# Fitting a helical minibinder to streptothricin hydrolase

How does a small helical protein hold on to a surface where oily side chains, charged groups and exposed backbone lie side by side? That was the problem posed by this site on streptothricin hydrolase. Covering a nonpolar patch tends to pay, but any polar group covered along with it loses water and needs a new partner.

The target had this sequence: MNILIDVQNEYFAGKLKVTYPNPSNSLNNILKVMDYAKENNIIIIVVQHTSLWGETFVKGTKEWEIHLEILKKHYDYIIEKNKPSSFHKTNLEEILKKENIAGIVISGYMTQMCCDTTARVAFHKNYVVEFLSDATGTVDVQNYAGTITSKELHNATLITQSLKFSHVLSSDEWMGIKK

The starting binder, 72 residues long, was: NLYFARQNLRNLKEMLGILESHYAKVKAKGPTKHNVKAAHFLSMAIRRYRRAIRRAKREVRRAAREAGEPAD

Predicted starting complex, target first:
């Protein structure tokens, strides 16, 4: 099952513009994975984040909308969440059980936030997790805890994922495409 | 290094075991349209993990040689 986490306009044209990997490339990889999943009868779940109060992902805004290119393609389910885990107070696990799913393929944004959180929760629920390195992405962060580039943050998250929680691979590797 | 190479191989084997167990359960439920789709996804995932395990085994052998240790 493919889960497309928070592929929303906020990450492309809003306040949280993704910078690494190149967002045009990661979006294109997500779109290719959707086509492959459709052709192979693999379930696609679209997740839409809604902030209950805040300046980003505000329900009804352009930034909150799922990216138009995602909406043009086939998907089987759409779910709404208001916390990082796609499982939290959603019907995600009901869908997974209904569809006899044992494996989850992670794509979308942000690598270290909703993608990482969902992957770790799925791991602890005994799902096998595949984390797509070139179909995820993030931003530079500077706060009281420190400063990190989007590249460093993305790669650190992938490394940590690969230590226990998921199998990290490219979208081409997942689709069986040799380079 | 050898520690992380061994850990990766162990993790991949655990993931494969979960997939194989689930595949057996789905096959036991009979060939409904729903179960056939689930079994097909599982068979593709199992093939991916078997390839990844073969690569991981080669990596353990390489790392063991560099460390001057047996692969097992």
């Amino acid at each position: 099952m493919n889960i497309l986490i928070d592929v929303q306009n906020e990450y492309f044209a809003g306040k949280l513009k993704v910078t690494y990997p190149n967002p045009s490339n990661s979006l294109n990889n997500i779109l290719k994975v959707m086509d492959y999943a459709k052709e192979n009868n693999i379930i696609i779940i679209v997740v839409q984040h809604t902030s209950l109060w805040g300046e980003t992902f505000v329900k009804g805004t352009k930034e909150w909308e799922i990216h138009l290119e995602i909406l043009k393609k086939h998907y089987d389910y759409i779910i709404e969440k208001n916390k990082p885990s796609s499982f939290h107070k959603t019907n995600l696990e009901e869908i997974l059980k209904k569809e006899n799913i044992a494996g989850i393929v992670i794509s979308g944004y942000m690598t270290q936030m909703c993608c990482d959180t969902t992957a770790r929760v799925a791991f602890h629920k005994n799902y096998v997790v595949e984390f797509l390195s070139d179909a995820t992405g993030t931003v530079d962060v500077q706060n009281y805890a420190g400063t990190i580039t989007s590249k460093e943050l993305h790669n650190a998250t992938l490394i940590t994922q690969s230590l226990k929680f998921s199998h990290v691979l490219s979208s081409d590797e997942w689709m069986g495409i040799k380079k | 290094n050898l520690y992380f190479a061994r850990q990766n191989l162990r993790n991949l084997k655990e993931m494969l075991g979960i997939l194989e167990s689930h595949y057996a359960k789905v096959k036991a439920k009979g060939p409904t349209k729903h179960n056939v789709k689930a079994a097909h996804f599982l068979s593709m995932a199992i093939r991916r993990y078997r390839r990844a395990i073969r690569r991981a085994k080669r990596e353990v052998r390489r790392a063991a040689r560099e460390a001057g240790e047996p692969a097992d």

Its first helix ran past target residues L163, K164 and V128, while its second lay across the target's E99, I42 and E130. Each variant was compared with the parent, the best design up to that point, and its substitutions were carried forward only if predicted binding improved. All structures and changes in binding were computed, and none was measured at the bench.

## H34N

Replacing H34, in the binder's second helix, with asparagine left predicted binding unchanged. The histidine had rested against target E99 and formed hydrogen bonds to it and to the backbone of target K98. Asparagine only grazed that region, and binder N11 also lost its packing against target K164. The histidine's hydrogen bonds apparently contributed little.

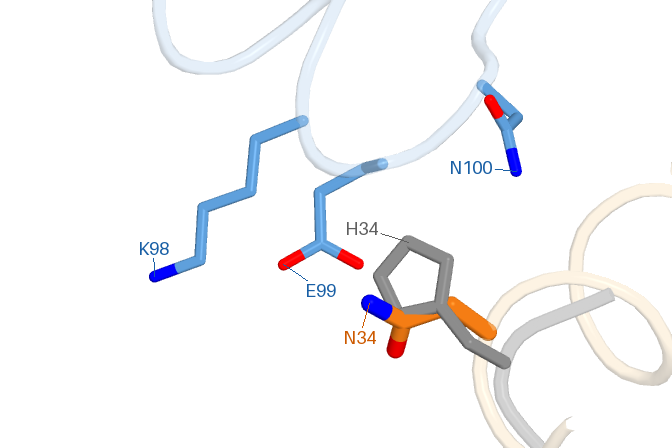
H34N beside target K98, E99 and N100, with the old side chain in gray, the new one in orange and target residues in blue. Throughout, dashed lines are the polar contacts of just the one model drawn; a bond that most other predictions lack is treated as absent in the text.

## K37R

About a turn further along, K37R improved predicted binding, and this variant became the parent. Lysine had touched target N41, whereas arginine reached both N41 and I43. The charge was the same, so arginine's broad, flat end may simply have suited this surface better, although the new contact was not necessarily the cause.

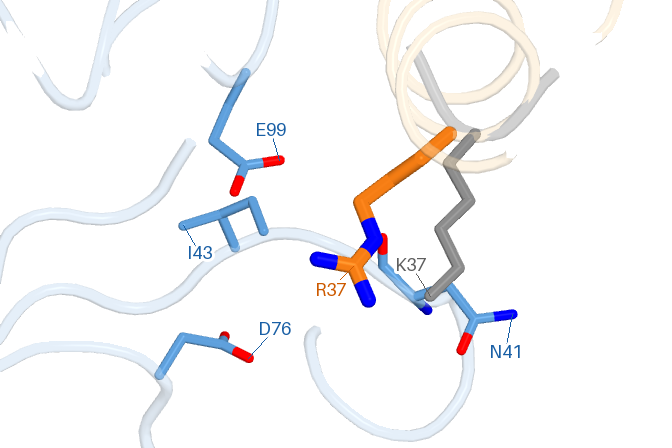
K37R with target N41, I43, D76 and E99.

## F41Y

Adding a hydroxyl to a ring on the second helix, through F41Y, made no appreciable difference to predicted binding. Phenylalanine had lain against target I42 and G103, and tyrosine kept only I42. Either aromatic ring seemed able to cover that nonpolar side chain, and the parent retained F41.

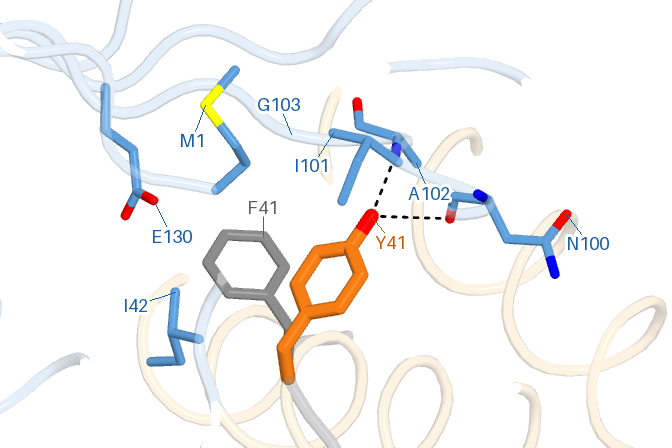
F41Y among target residues including I42, A102 and G103.

## R37N

When the binder's new arginine gave way to asparagine in R37N, predicted binding held steady. Asparagine still met target N41 but no longer reached I43. Nearby, binder H34 gained backbone hydrogen bonds to target K98 and E99 and packing against E99, while binder N35 and A38 lost contact with target N100.

Neither a positive charge here nor the reach to I43 therefore looked essential, perhaps because neighboring contacts compensated. R37 stayed in the parent.

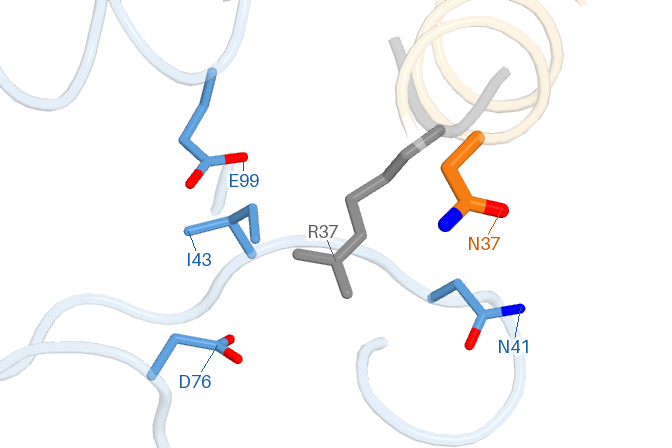
R37N with target N41, I43, D76 and E99.

## N8R

On the binder's first helix, N8R left predicted binding where it was. Asparagine had made no lasting contact with the target, and the much longer arginine only brushed target S162 and H167. Extra reach without a firm partner appeared to offer nothing.

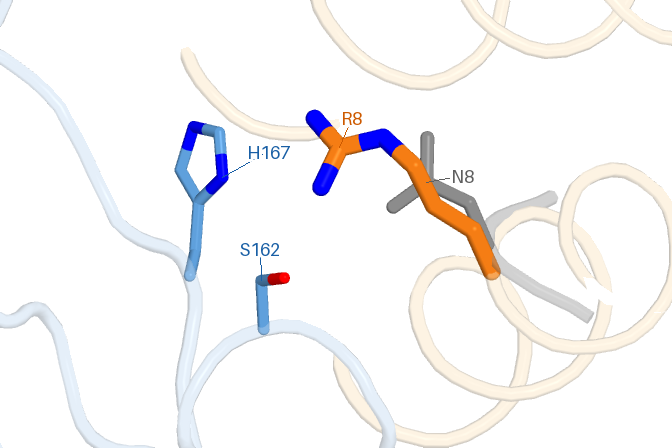
N8R near target S162 and H167.

## K29E and H34P

Together, K29E and H34P improved predicted binding, and both were carried forward. On the first helix, the parent's K29 had been only in glancing contact with target N100, whereas glutamate formed a hydrogen bond to it. On the second, proline replaced the histidine's hydrogen bond to target E99 with packing against the same residue.

A carboxylate is a good acceptor for an asparagine amide, and proline is often comfortable near the start of a helix. Either could have helped, but neither substitution was tested alone.

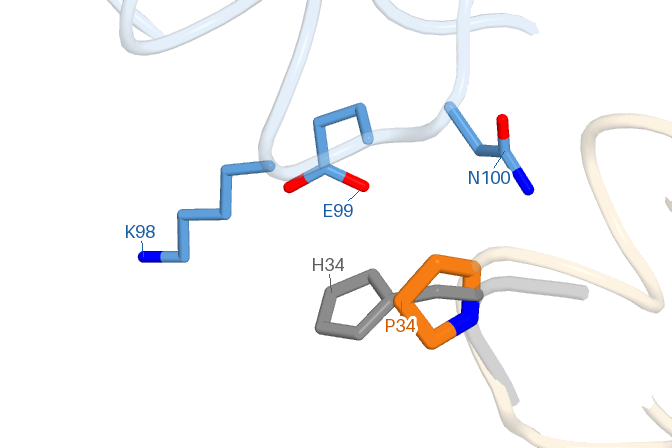
H34P beside target K98, E99 and N100.

## R48M

Predicted binding was greatly reduced by R48M, on the second helix. Arginine had done two jobs, forming a salt bridge with target E130 and lying against target W174. Methionine did neither, and only skimmed target E130, H167 and L169.

Binder Y49 gained a hydrogen bond to target E130 and binder M15 met target H167, while the binder's N11 and F41 lost packing against target K164 and V105, respectively. The likeliest cause of the drop was the loss of arginine's paired interactions, and the parent kept R48.

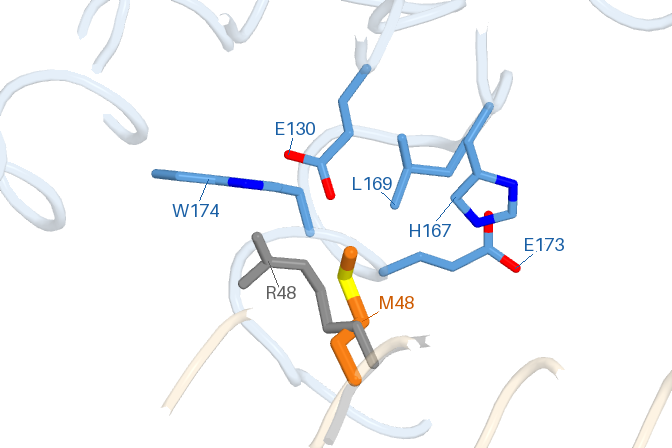
R48M with target E130, H167, L169, E173 and W174.

## M15R and R48L

Combining M15R with R48L also reduced predicted binding sharply. On the first helix, R15 preserved methionine's packing against target V128 and S166, added H167, and formed hydrogen bonds to the target backbone at K164 and S166. Leucine at binder position 48 settled against target L169, giving up the E130 salt bridge and the W174 contact. Binder Y49 again formed a hydrogen bond to target E130.

So a variant could gain contacts and still fare much worse. The result with R48M made R48L the natural suspect, although a cost from M15R could not be excluded. Neither was kept.

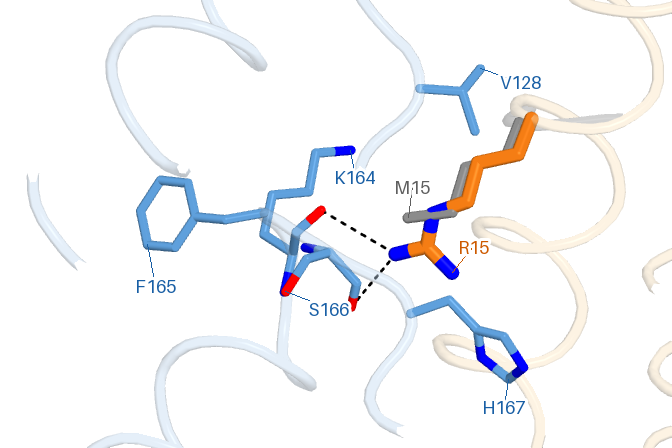
M15R with target V128, K164, F165, S166 and H167.

## M44G and Y49I

Shrinking two side chains on the second helix, through M44G and Y49I, left predicted binding unchanged. Glycine gave up methionine's contacts with target N40 and I42. Isoleucine kept tyrosine's contact with target H167 but lost V128 and E130. Elsewhere, binder M15 gained target H167, while binder P34 and H40 drew away from target E99 and N40, respectively.

The contacts did not explain why so much packing could go at no evident cost. The parent retained M44 and Y49.

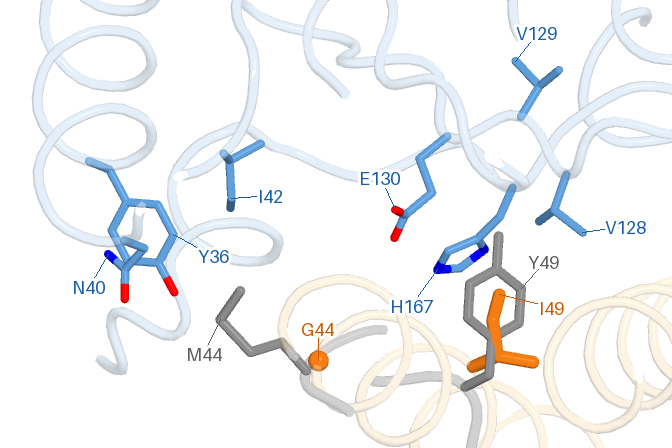
M44G and Y49I with target residues including N40, I42, V128, E130 and H167.

## R10Q and P31D

The pair R10Q and P31D had no clear effect on predicted binding. Position 10 lay in the binder's first helix and position 31 in the loop between its helices. Neither engaged the target steadily before or after, which probably explained why the shift in charge mattered so little.

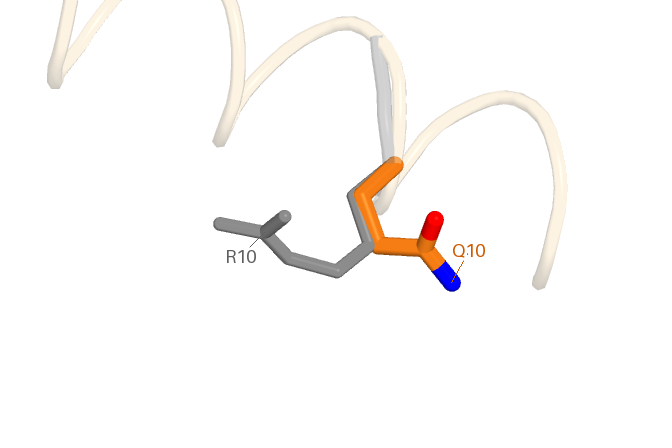
R10Q, with no target residue close enough to be drawn.

## L42D

With L42D, on the second helix, predicted binding improved, and the aspartate joined the parent. Leucine and aspartate alike made only marginal contact with target A102, so direct contacts did not account for the gain. Exchanging an oily side chain for a charged one at the rim might have altered how the helix sat, but that remained conjecture.

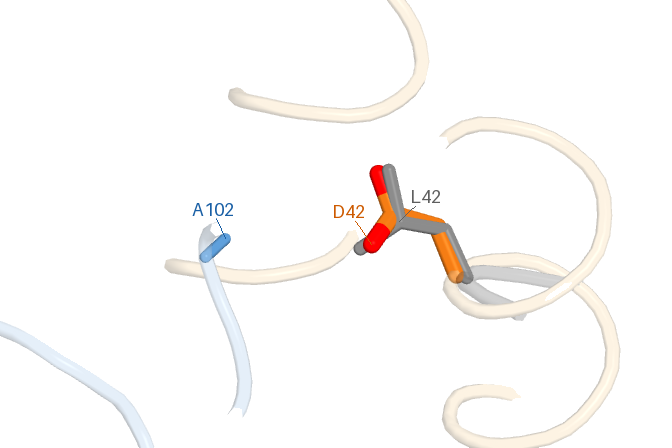
L42D near target A102.

## Y3F

Removing a hydroxyl near the binder's amino terminus, with Y3F, neither improved nor reduced predicted binding. Neither ring had a steady partner on the target, so the interface presumably had no use for that group.

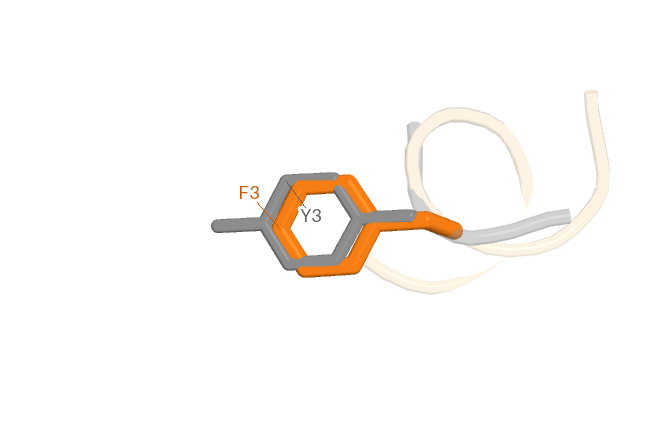
Y3F, with no target residue near enough to appear.

## R48F

Placing an aromatic ring on the second helix through R48F reduced predicted binding by a wide margin. Phenylalanine leaned on target H167, abandoning arginine's salt bridge to target E130 and its contact with W174. Binder F41 also lost target G103 and V105, and binder M44 lost target N40.

Once more, binder M15 picked up target H167 and binder Y49 formed a hydrogen bond to target E130, without rescuing the variant. Flexible, branched and aromatic replacements had now all fared badly, suggesting that nonpolar bulk could not stand in for R48.

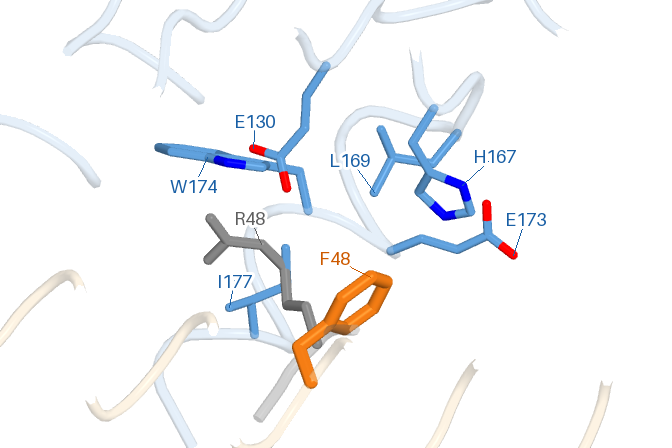
R48F with target residues including E130, H167, L169 and W174.

## Q7L

Predicted binding was unchanged by Q7L, on the first helix. Glutamine had formed a hydrogen bond to the backbone of target L163, which leucine's side chain could not make, and leucine scarcely reached that residue. Binder N11 also lost its packing against target K164. A hydrogen bond near the edge, where water competes, may have been worth little.

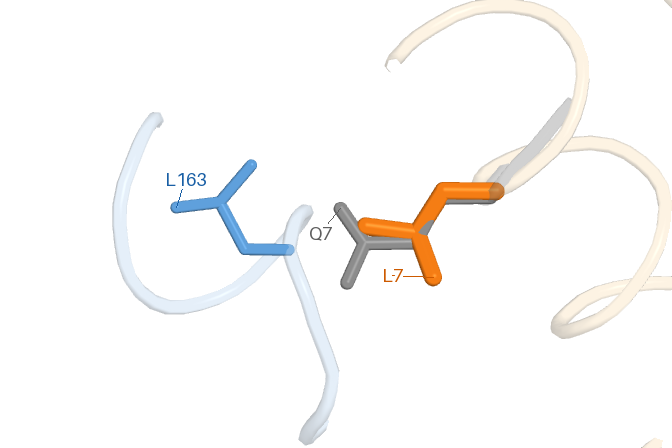
Q7L beside target L163.

## N11Y

One turn along, N11Y produced about the same predicted binding as the parent. Asparagine had formed a hydrogen bond to the backbone of target L163 and touched K164. Tyrosine spread across target K164, F165, S166 and H167, with backbone hydrogen bonds to the latter two.

Meanwhile, binder E14 lost its salt bridge to target K164, and binder M15 lost target S166. The gains and losses may have cancelled, and N11 remained.

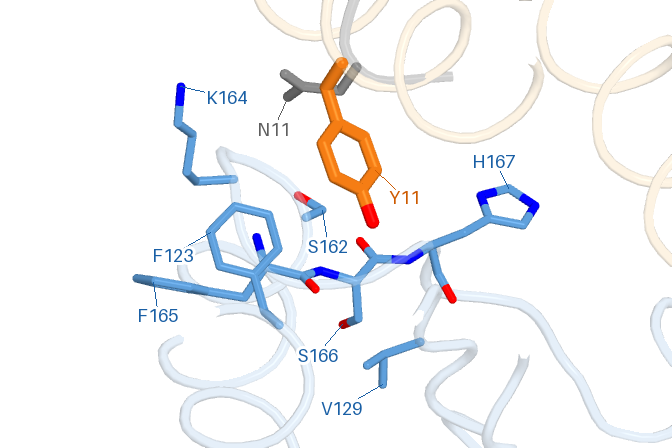
N11Y with target residues including K164, F165, S166 and H167.

## Q7S and F41R

The variant carrying Q7S and F41R showed reduced predicted binding and was set aside. Serine lost glutamine's hydrogen bond to the backbone of target L163. Arginine still touched target I42 and formed a hydrogen bond to the backbone of E99, but gave up the ring's packing against G103 and V105. Binder E29, P34 and R37 also lost contacts with target N100, E99 and N41, respectively.

Since Q7L had shed the same hydrogen bond harmlessly, a charge on the nonpolar patch was the more plausible culprit, though this pair could not establish it.

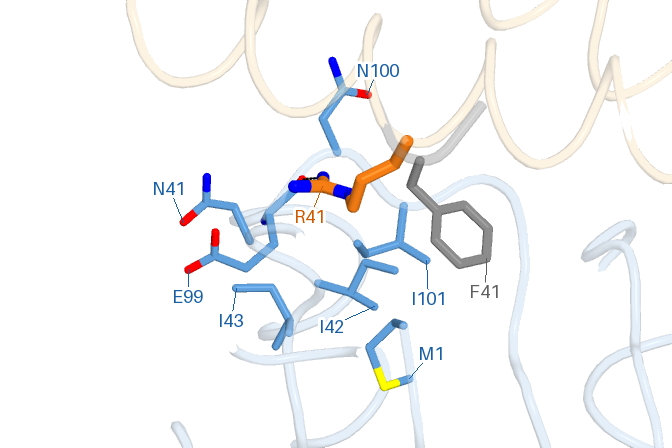
F41R among target residues including N41, I42, E99 and N100.

## What the predictions favored

The best design overall carried K29E, H34P, K37R and L42D, and its sequence was: NLYFARQNLRNLKEMLGILESHYAKVKAEGPTKPNVRAAHFDSMAIRRYRRAIRRAKREVRRAAREAGEPAD

Its predicted binding was greatly improved over the start, and its interface was modelled with confidence.

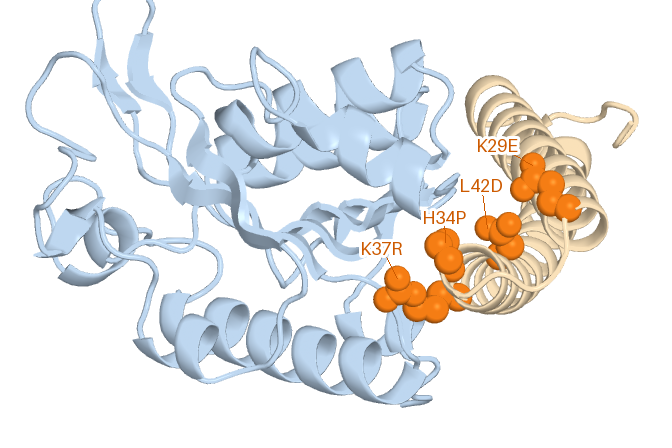
The whole final complex, with the target in pale blue, the binder in pale orange and the side chains changed by K29E, H34P, K37R and L42D as orange spheres.

Above all, the predictions favored arginine at binder position 48, where it paired with target E130 and lay against W174. At binder position 41 they accepted either phenylalanine or tyrosine over target I42. The binder's M15, I18 and L19 gave nonpolar cover to target V128, although their individual contributions were not isolated.

Around target E99 and N100, the predictions favored binder E29 and P34 as a pair, with aspartate at nearby position 42 for reasons that stayed unclear. Arginine was preferred to lysine at binder position 37 and formed a salt bridge with target E99 in the final model, though asparagine had done about as well when tried.

Binder positions 3, 7, 8, 10, 11, 31, 44 and 49 each tolerated a substitution without predicted gain. What the predictions argued against was a nonpolar residue at position 48 and, less certainly, arginine in place of the ring at position 41, even when those variants made new contacts elsewhere.